The target is a response regulator receiver domain-containing protein from Sphingobacteriaceae, and the binder is an antibody Fv.

Target sequence: MKKLIYVLEDDEDIRDILSIFFSDFDLEVKTFEDIKGFKEVMEISIPDLYILDINLPDGSGLDLADCIAAKDSTKNIPILLMSAHMNTQDISDSKFIKGFIQKPFDLYFMKEKVMELLAAS

Starting design: VH: EVQLQQSGGELAKPGASVKMSCKSSGYDFTKYNMHWAKQAAGAGLEWIGYILPKFGATAYNAAFKGKATLAADKSSSTAYMAAAALTSEDSAVYYCARRQDSELGYWGQGTTLTVSS VL: DVLMTQAPLTLPVSLGDQASISCRSSQALTFVNGNNYLEWYLQKPGQSPALLIYKASNRYSGVPDRFSGSGSGTDFTLKISRVEAEDLGVYYCFQLLYLPFTFGGGTKLEIK

The two are predicted to dock like this:
Amino acid sequence: MKKLIYVLEDDEDIRDILSIFFSDFDLEVKTFEDIKGFKEVMEISIPDLYILDINLPDGSGLDLADCIAAKDSTKNIPILLMSAHMNTQDISDSKFIKGFIQKPFDLYFMKEKVMELLAAS
Amino acid sequence: EVQLQQSGGELAKPGASVKMSCKSSGYDFTKYNMHWAKQAAGAGLEWIGYILPKFGATAYNAAFKGKATLAADKSSSTAYMAAAALTSEDSAVYYCARRQDSELGYWGQGTTLTVSS
Amino acid sequence: DVLMTQAPLTLPVSLGDQASISCRSSQALTFVNGNNYLEWYLQKPGQSPALLIYKASNRYSGVPDRFSGSGSGTDFTLKISRVEAEDLGVYYCFQLLYLPFTFGGGTKLEIK
Repeated sequence: MKKLIYVLEDDEDIRDILSIFFSDFDLEVKTFEDIKGFKEVMEISIPDLYILDINLPDGSGLDLADCIAAKDSTKNIPILLMSAHMNTQDISDSKFIKGFIQKPFDLYFMKEKVMELLAAS
Repeated sequence: EVQLQQSGGELAKPGASVKMSCKSSGYDFTKYNMHWAKQAAGAGLEWIGYILPKFGATAYNAAFKGKATLAADKSSSTAYMAAAALTSEDSAVYYCARRQDSELGYWGQGTTLTVSS
Repeated sequence: DVLMTQAPLTLPVSLGDQASISCRSSQALTFVNGNNYLEWYLQKPGQSPALLIYKASNRYSGVPDRFSGSGSGTDFTLKISRVEAEDLGVYYCFQLLYLPFTFGGGTKLEIK
């Protein structure tokens, strides 16, 4: 069964590279450039993992993670955050955020984290 | 038709550097990882690393860090491997191979490097 | 590093025989999606490696159906149901799940 990953990231190059990279491991990736587009499908189509950039043109990925955690349909789906800044205090207090990756990132490290999160779900 | 055409054989002296190429055709060069492998006589195959050409993202086998440098030129659809500070232990056939999703199905013909004084 | 151990190192056969080659990995090669990222290659003298099997059991395009791959986790097998002269050469297993990706040491299939 093919695992589905949602990637919310405003940088087209990062969306592209993650899609190409994860196809090497038969993972299906759907990408979104902003929160508005993400929210249009959020209750309709449920992934196995969310990868969210914290800084987005129309809001915060942290606030969106709270939205995801508040809904019964998505509250148990793991969330991996991406950021240019690592402020772990606010993130470590959240039990629904299962991982964190600082940009720029190593694709192999990203794969290991994704494997870990998909195996726990 | 997907093809990977590697540069011709190289003769080098110890301490020199070489740069070998792998020219791609028949597909979008920027969409797939290019891998490199070494085969020395009697040693079998050894994975060197890969590059994702669109952004130059690489990963290396630790045994080749500092020895090999992978690069890609999108405008010519060509991947490169450079090797520095050559010794006789670098004498081998070097292959490029393209990964499509889960498989390394397309291999170049190999470039023979001979390091001698 | 994931160690890939092949057996036997040399496999003498008569044409028409069944051949069986083993590959064991020091770590499980099963990813969370259930796929095993293990490949089999044949390298004939003077040629590049040619892919035979990907994801442990899928024949690559153009590969005859006398080749079959099986196994999961850490134990994998390549079988050739009826060996032909064009099948002679060195067979390698290769894992491509964990960096660095690693090859087995090879199995030489040769005529008795």

The site spans two helical stretches, around Asp13 to Phe25 and Leu107 to Ala119, and their adjoining loops. Antibody residues are numbered sequentially along each chain and labelled heavy-chain or light-chain; unlabelled residues are the target's. All structures and binding effects here are predictions, not experimental findings. The parent is the best design so far.

Trial 1 changes heavy-chain Lys31 to Leu, light-chain Leu97 to Val and light-chain Leu99 to Phe. The lysine grazes Ile20, the first leucine rests on Phe25 with a backbone hydrogen bond to Lys111, and the second meets Tyr108. The variant ranks lower. Its placement is unreliable, so contacts cannot explain why.

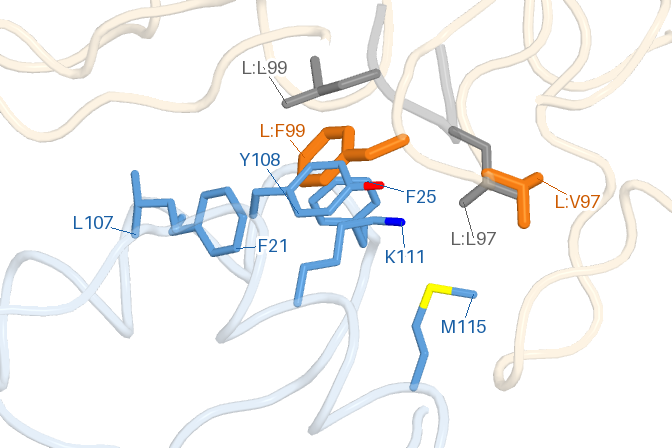
Light-chain Leu99 to Phe and Leu97 to Val near Phe25, Tyr108 and Lys111, with old side chains gray, new ones orange and target residues blue. These views use one predicted model apiece and draw its polar contacts as dashes; the text counts only contacts that most of the models share.

Trial 2 changes heavy-chain Asn33, hydrogen-bonded to Asp24, to Leu, and heavy-chain Ala57, which skims Ile17 and Leu107, to Ile. The pair is inferior by the score. No dependable pose emerges, leaving the cause open.

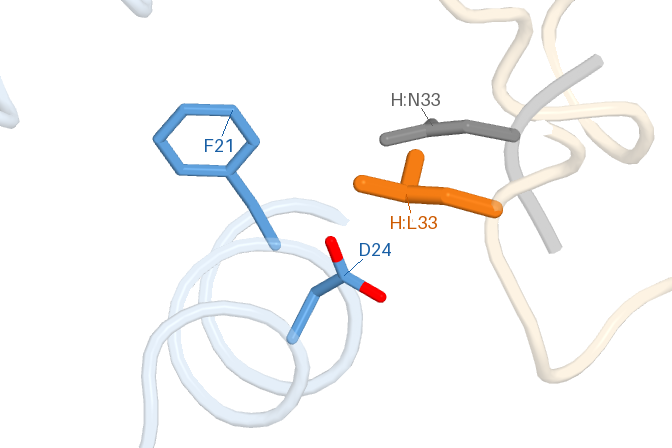
Heavy-chain Asn33 to Leu, with Phe21 and Asp24.

Trial 3 changes heavy-chain Leu52 to Met, heavy-chain Asp101 to Thr and light-chain Phe31 to Leu. The leucine lies on Ile17 and Ile20, the aspartate brushes Ser23 and Asp24, and the ring covers Phe25, Leu27 and Met115. The ranking is about level, and the parent stays. The methionine meets Leu107 instead, the threonine remains marginal and the new leucine keeps only Phe25. Gains and losses may cancel.

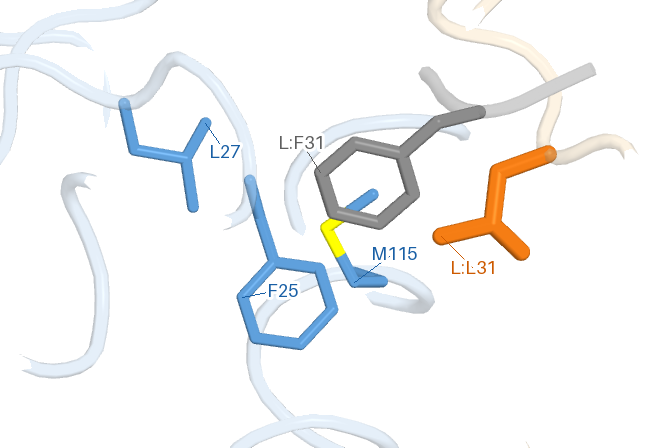
Light-chain Phe31 to Leu, with Phe25, Leu27 and Met115.

Trial 4 changes heavy-chain Lys54, salt-bridged to Asp16, to Thr, and the marginal heavy-chain Ala57 to Ile. This design is predicted to bind more tightly and becomes the parent. The threonine has no lasting contact, while the isoleucine settles against Ile17 and Leu107. Covering that nonpolar patch may outweigh a salt bridge, although neither change is isolated.

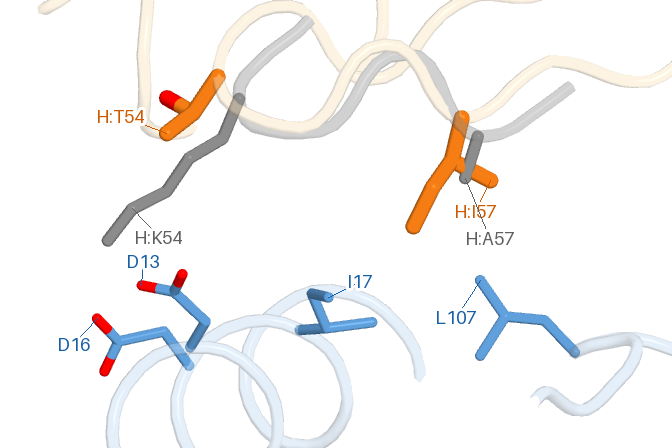
Heavy-chain Ala57 to Ile and Lys54 to Thr, with Asp13, Asp16, Ile17 and Leu107.

Trial 5 changes heavy-chain Phe55 to Trp, heavy-chain Asp101 to His and light-chain Asn35 to Phe. The old residues respectively contact Asp13 and Ile17, graze Ser23 and Asp24, and hydrogen-bond to Asp26. The result ranks higher, and all three carry forward. The tryptophan hydrogen-bonds to Asp13 and extends to Asp16 and Ile20, the histidine stays peripheral, and the new phenylalanine leans on Asp26. Broader coverage and less negative charge beside Asp24 could both help.

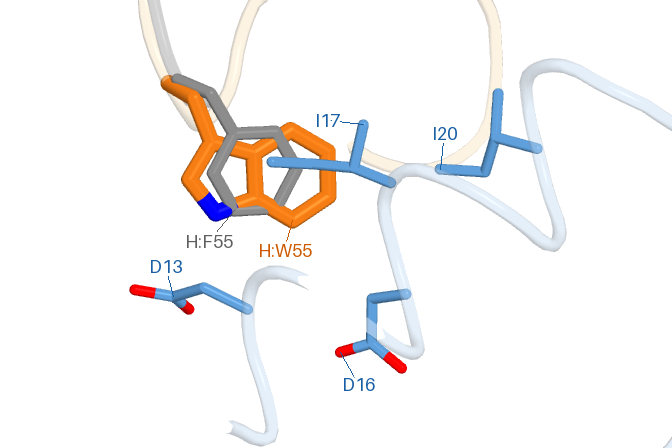
Heavy-chain Phe55 to Trp, with Asp13, Asp16, Ile17 and Ile20.

Trial 6 changes heavy-chain Trp55 to Phe, light-chain Tyr37 to Leu and light-chain Leu96 to Phe. The tryptophan spans Asp13 to Ile20, the tyrosine hydrogen-bonds to Asp26 and the Phe25 backbone, and the leucine just reaches Phe25. Predicted binding is much weaker. Without a trustworthy pose, the loss cannot be assigned.

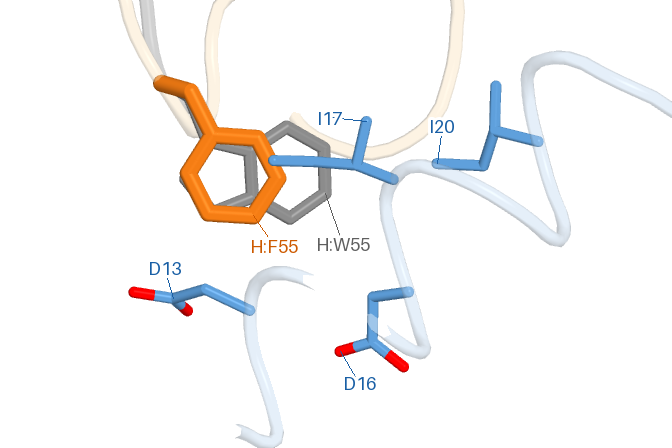
Heavy-chain Trp55 to Phe, laid onto the parent's pose, with Asp13, Asp16, Ile17 and Ile20.

Trial 7 reverts heavy-chain His101, at the edge of Ser23 and Asp24, to Asp, and light-chain Phe35, against Asp26, to Asn. The reversion ranks lower, although the hydrogen bond to Asp26 returns and the aspartate stays peripheral. At least one of these two positions therefore contributes in trial 5, perhaps through charge or ring packing.

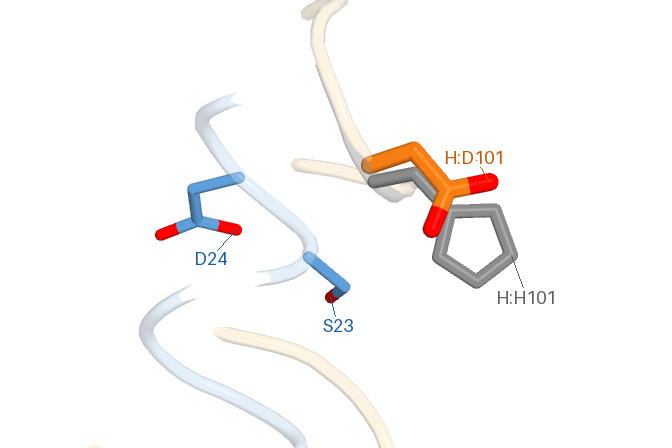
Heavy-chain His101 to Asp, with Ser23 and Asp24.

Trial 8 changes light-chain Asn33 to Tyr, Leu96 to Val and Phe101 to Gly, all on that chain. They respectively hydrogen-bond to the Phe25 backbone, skim Phe25 and rest on Tyr108. The variant is far inferior by the score. The tyrosine meets Lys3 and Leu27, the valine makes a backbone hydrogen bond with Tyr108, and the glycine loses contact. Heavy-chain Asn33 and Arg99 also release Asp24. Lost anchoring and an uncovered Tyr108 are plausible causes.

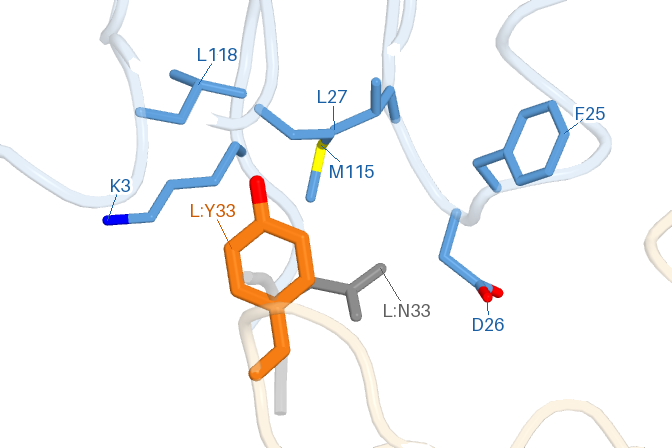
Light-chain Asn33 to Tyr, with Lys3, Phe25, Asp26 and Leu27.

Trial 9 changes heavy-chain Asn33 to Leu, heavy-chain His101 to Pro and light-chain Leu96 to Phe. The asparagine hydrogen-bonds to Asp24, the histidine grazes Ser23 and Asp24, and the leucine grazes Phe25. The combination is superior by the score and becomes the parent. The pose shifts: the new leucine meets Phe21 and Leu107, the proline meets Ser23, and the phenylalanine lies on Phe25 with a backbone hydrogen bond to Tyr108. Heavy-chain Lys31 gains a salt bridge to Asp13 as heavy-chain Trp55 leaves it. Fuller nonpolar packing probably helps, but context matters, since two of these changes also appear in trials 2 and 6.

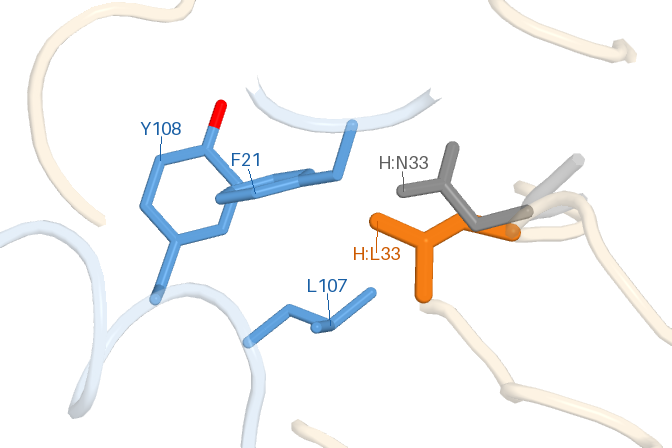
Heavy-chain Asn33 to Leu, the old binder laid onto the new pose, with Phe21, Leu107 and Tyr108.

Trial 10 changes light-chain Val32, on Met115, Leu118 and Ala119, to Trp, and light-chain Phe35, on Asp26, to Lys. The design is predicted to bind more weakly. The tryptophan trades Ala119 for Lys3, and the lysine forms a salt bridge with Asp26. Contacts with Phe21 and Leu27 disappear elsewhere, suggesting a disturbed fit that the charge pair cannot repay.

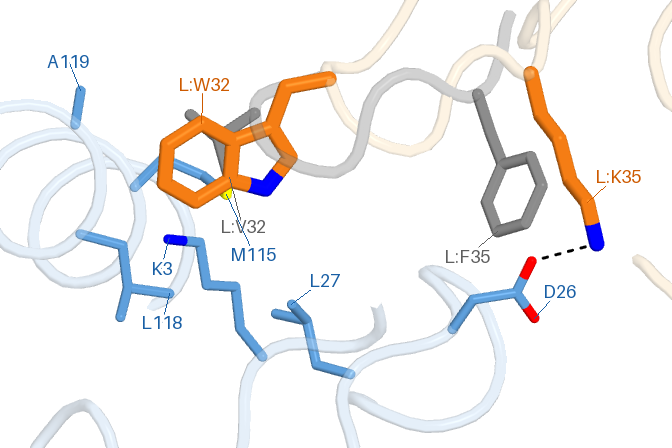
Light-chain Val32 to Trp and Phe35 to Lys, with Lys3, Asp26, Met115 and Leu118.

Trial 11 changes heavy-chain Arg99 to Tyr, light-chain Tyr37 to Asn and light-chain Tyr98 to His. The arginine brushes Asp24, the first tyrosine grips Phe25 and Asp26, and the second skims Glu112 and Met115. It ranks far lower. The new tyrosine reaches Phe21 and Asp24, the asparagine hydrogen-bonds to Lys111, and the histidine has no steady partner. Light-chain Phe31 leaves Phe25 and Leu27, so disrupted packing there is a likely cost.

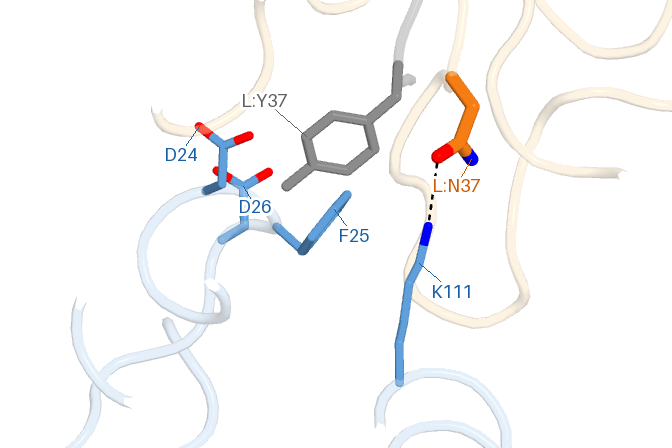
Light-chain Tyr37 to Asn, with Phe25, Asp26 and Lys111.

Trial 12 changes heavy-chain Leu52, on Ile17 and Leu107, to Val, and light-chain Phe101, on Tyr108, to Leu. The score places it below the parent. The new leucine keeps Tyr108, but the valine scarcely reaches its partners and may be too short.

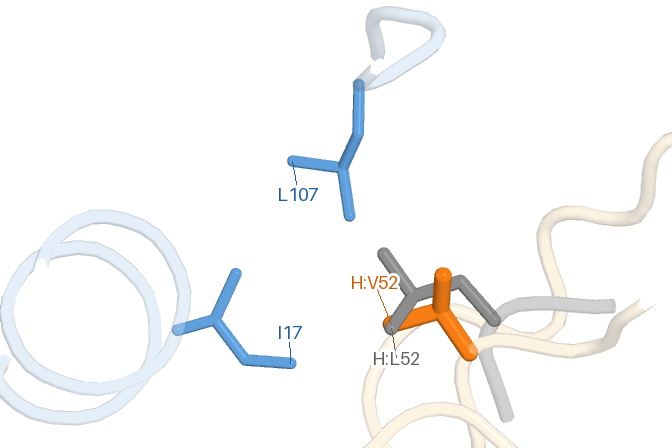
Heavy-chain Leu52 to Val, with Ile17 and Leu107.

Trial 13 changes heavy-chain Tyr32 to Trp, heavy-chain Leu52 to Ala and light-chain Leu97 to Met. Their respective partners are Ile20, Ile17 with Leu107, and Phe25 with Lys111. The variant is predicted to bind far more weakly. Its pose is too uncertain to interpret, though alanine would be expected to leave a gap.

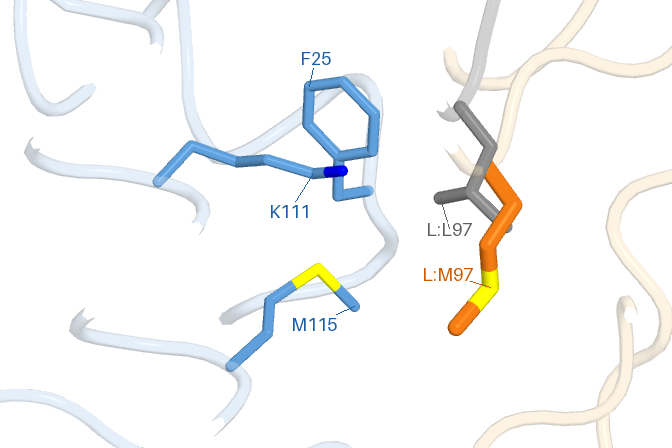
Light-chain Leu97 to Met, with Phe25, Lys111 and Met115.

Trial 14 changes heavy-chain Lys31, now salt-bridged to Asp13 and Asp16, to Leu, and heavy-chain Thr54, on Ile17, to Met. This pair ranks lower. Both new residues contact Asp13 and Ile17, and the leucine adds Ile20. Nonpolar packing seems a poor substitute for a positive charge at this acidic end of the helix.

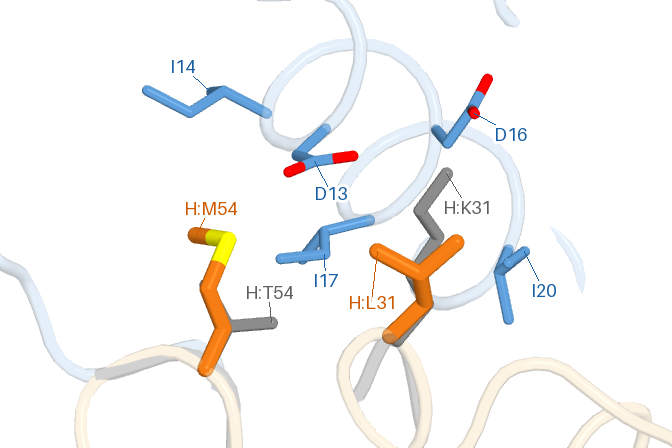
Heavy-chain Lys31 to Leu and Thr54 to Met, with Asp13, Asp16, Ile17 and Ile20.

Trial 15 changes light-chain Phe31 to Lys, Tyr37 to Arg and Tyr98 to Asn, all on that chain. The first covers Phe25, Leu27 and Met115, the second holds Phe25 and Asp26, and the third grazes Glu112 and Met115. By the score, the result is greatly inferior. The lysine pairs with Glu112, the arginine retains only Phe25, and the asparagine loses touch. Charged side chains probably suit this hydrophobic patch badly.

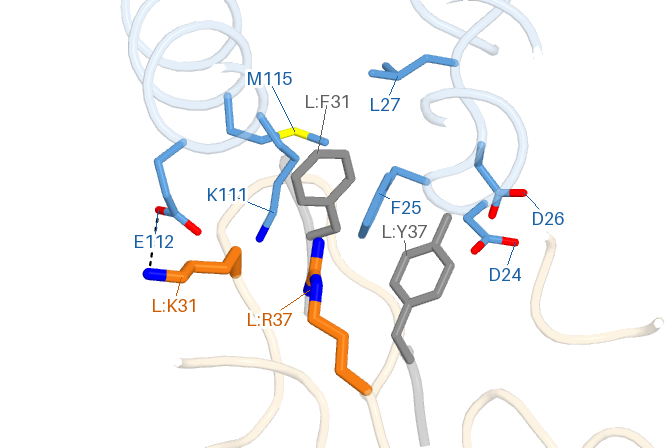
Light-chain Tyr37 to Arg and Phe31 to Lys, with Phe25, Asp26, Glu112 and Met115.

Trial 16 changes light-chain Tyr37, which contacts Phe25 and hydrogen-bonds to its backbone and Asp26, to Leu, and light-chain Phe101, on Tyr108, to Leu. Binding is predicted to be tighter, and both are kept. The leucines preserve the packing on Phe25 and Tyr108, while light-chain Asn33 gains a hydrogen bond to the Asp26 backbone. Smaller side chains may seat better here, although each also appears in an earlier, lower-ranked combination.

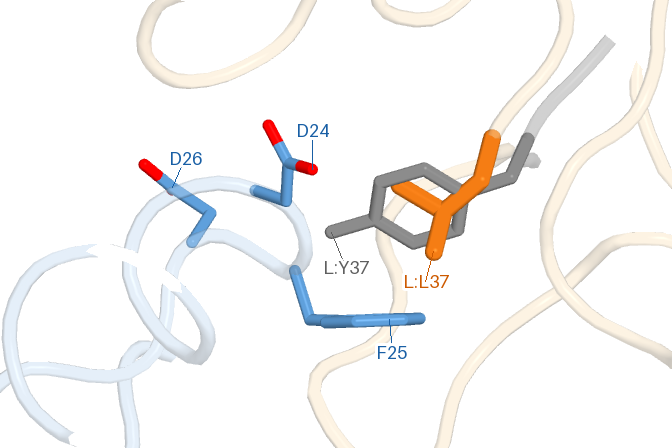
Light-chain Tyr37 to Leu, with Asp24, Phe25 and Asp26.

Trial 17 changes heavy-chain Tyr32, on Ile20, to Ala, and light-chain Leu37, on Phe25, to Phe. The design ranks much lower. The alanine hardly reaches Ile20, and the new ring meets Phe25 and Met115 while light-chain Phe31 loses Phe25 and Leu27. A gap on one side and displaced packing on the other could both contribute.

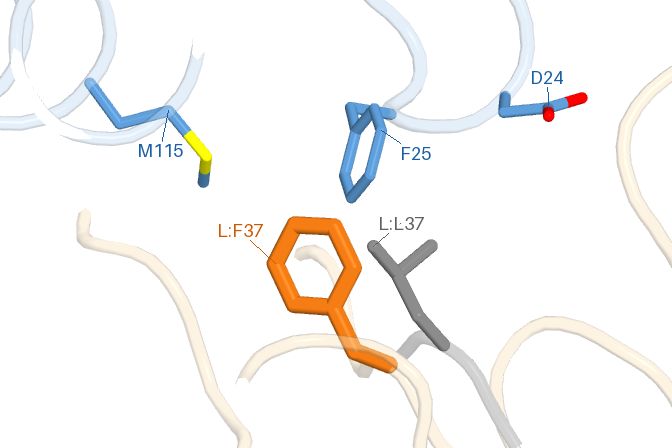
Light-chain Leu37 to Phe, with Asp24, Phe25 and Met115.

The best design comes from trial 16. It ranks far above the start and has a confidently predicted interface. It carries heavy-chain Leu33, Thr54, Trp55, Ile57 and Pro101, and light-chain Phe35, Leu37, Phe96 and Leu101.

Final design: VH: EVQLQQSGGELAKPGASVKMSCKSSGYDFTKYLMHWAKQAAGAGLEWIGYILPTWGITAYNAAFKGKATLAADKSSSTAYMAAAALTSEDSAVYYCARRQPSELGYWGQGTTLTVSS VL: DVLMTQAPLTLPVSLGDQASISCRSSQALTFVNGFNLLEWYLQKPGQSPALLIYKASNRYSGVPDRFSGSGSGTDFTLKISRVEAEDLGVYYCFQFLYLPLTFGGGTKLEIK

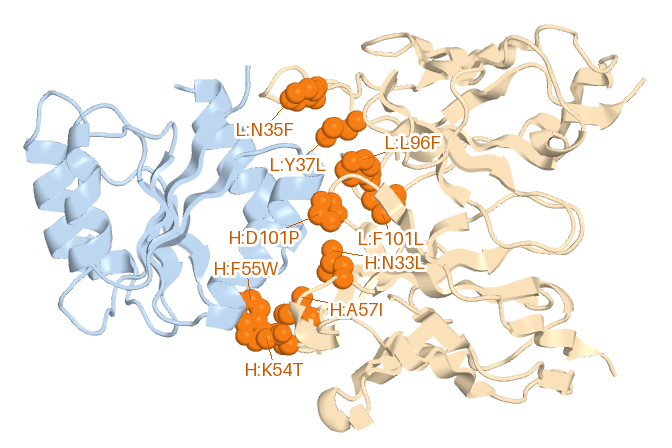
The final complex, target pale blue and binder pale orange, with side chains that differ from the start as orange spheres.

The predictions favor well-fitted nonpolar side chains across this site, though the evidence comes from combined changes. Heavy-chain Tyr32 covers Ile20, heavy-chain Leu33 and Leu52 cover Ile17, Phe21 and Leu107, and heavy-chain Trp55 and Ile57 end up against the Pro104 loop. Light-chain Phe31, Leu37, Phe96 and Leu97 surround Phe25, with light-chain Val32 on Met115 and Leu118, and light-chain Leu99 and Leu101 on Tyr108.

Positive charge fits at the aspartates: heavy-chain Lys31 at Asp13 and Asp16, heavy-chain Arg99 at Asp24, and light-chain Lys55 at Asp26. A small polar residue at light-chain position 33 holds the backbone of Phe25 and Asp26. The predictions discourage shortening heavy-chain positions 32 and 52, placing charges against Phe25, and adding bulk that displaces light-chain Phe31. An extra salt bridge does not appear to compensate for lost hydrophobic packing.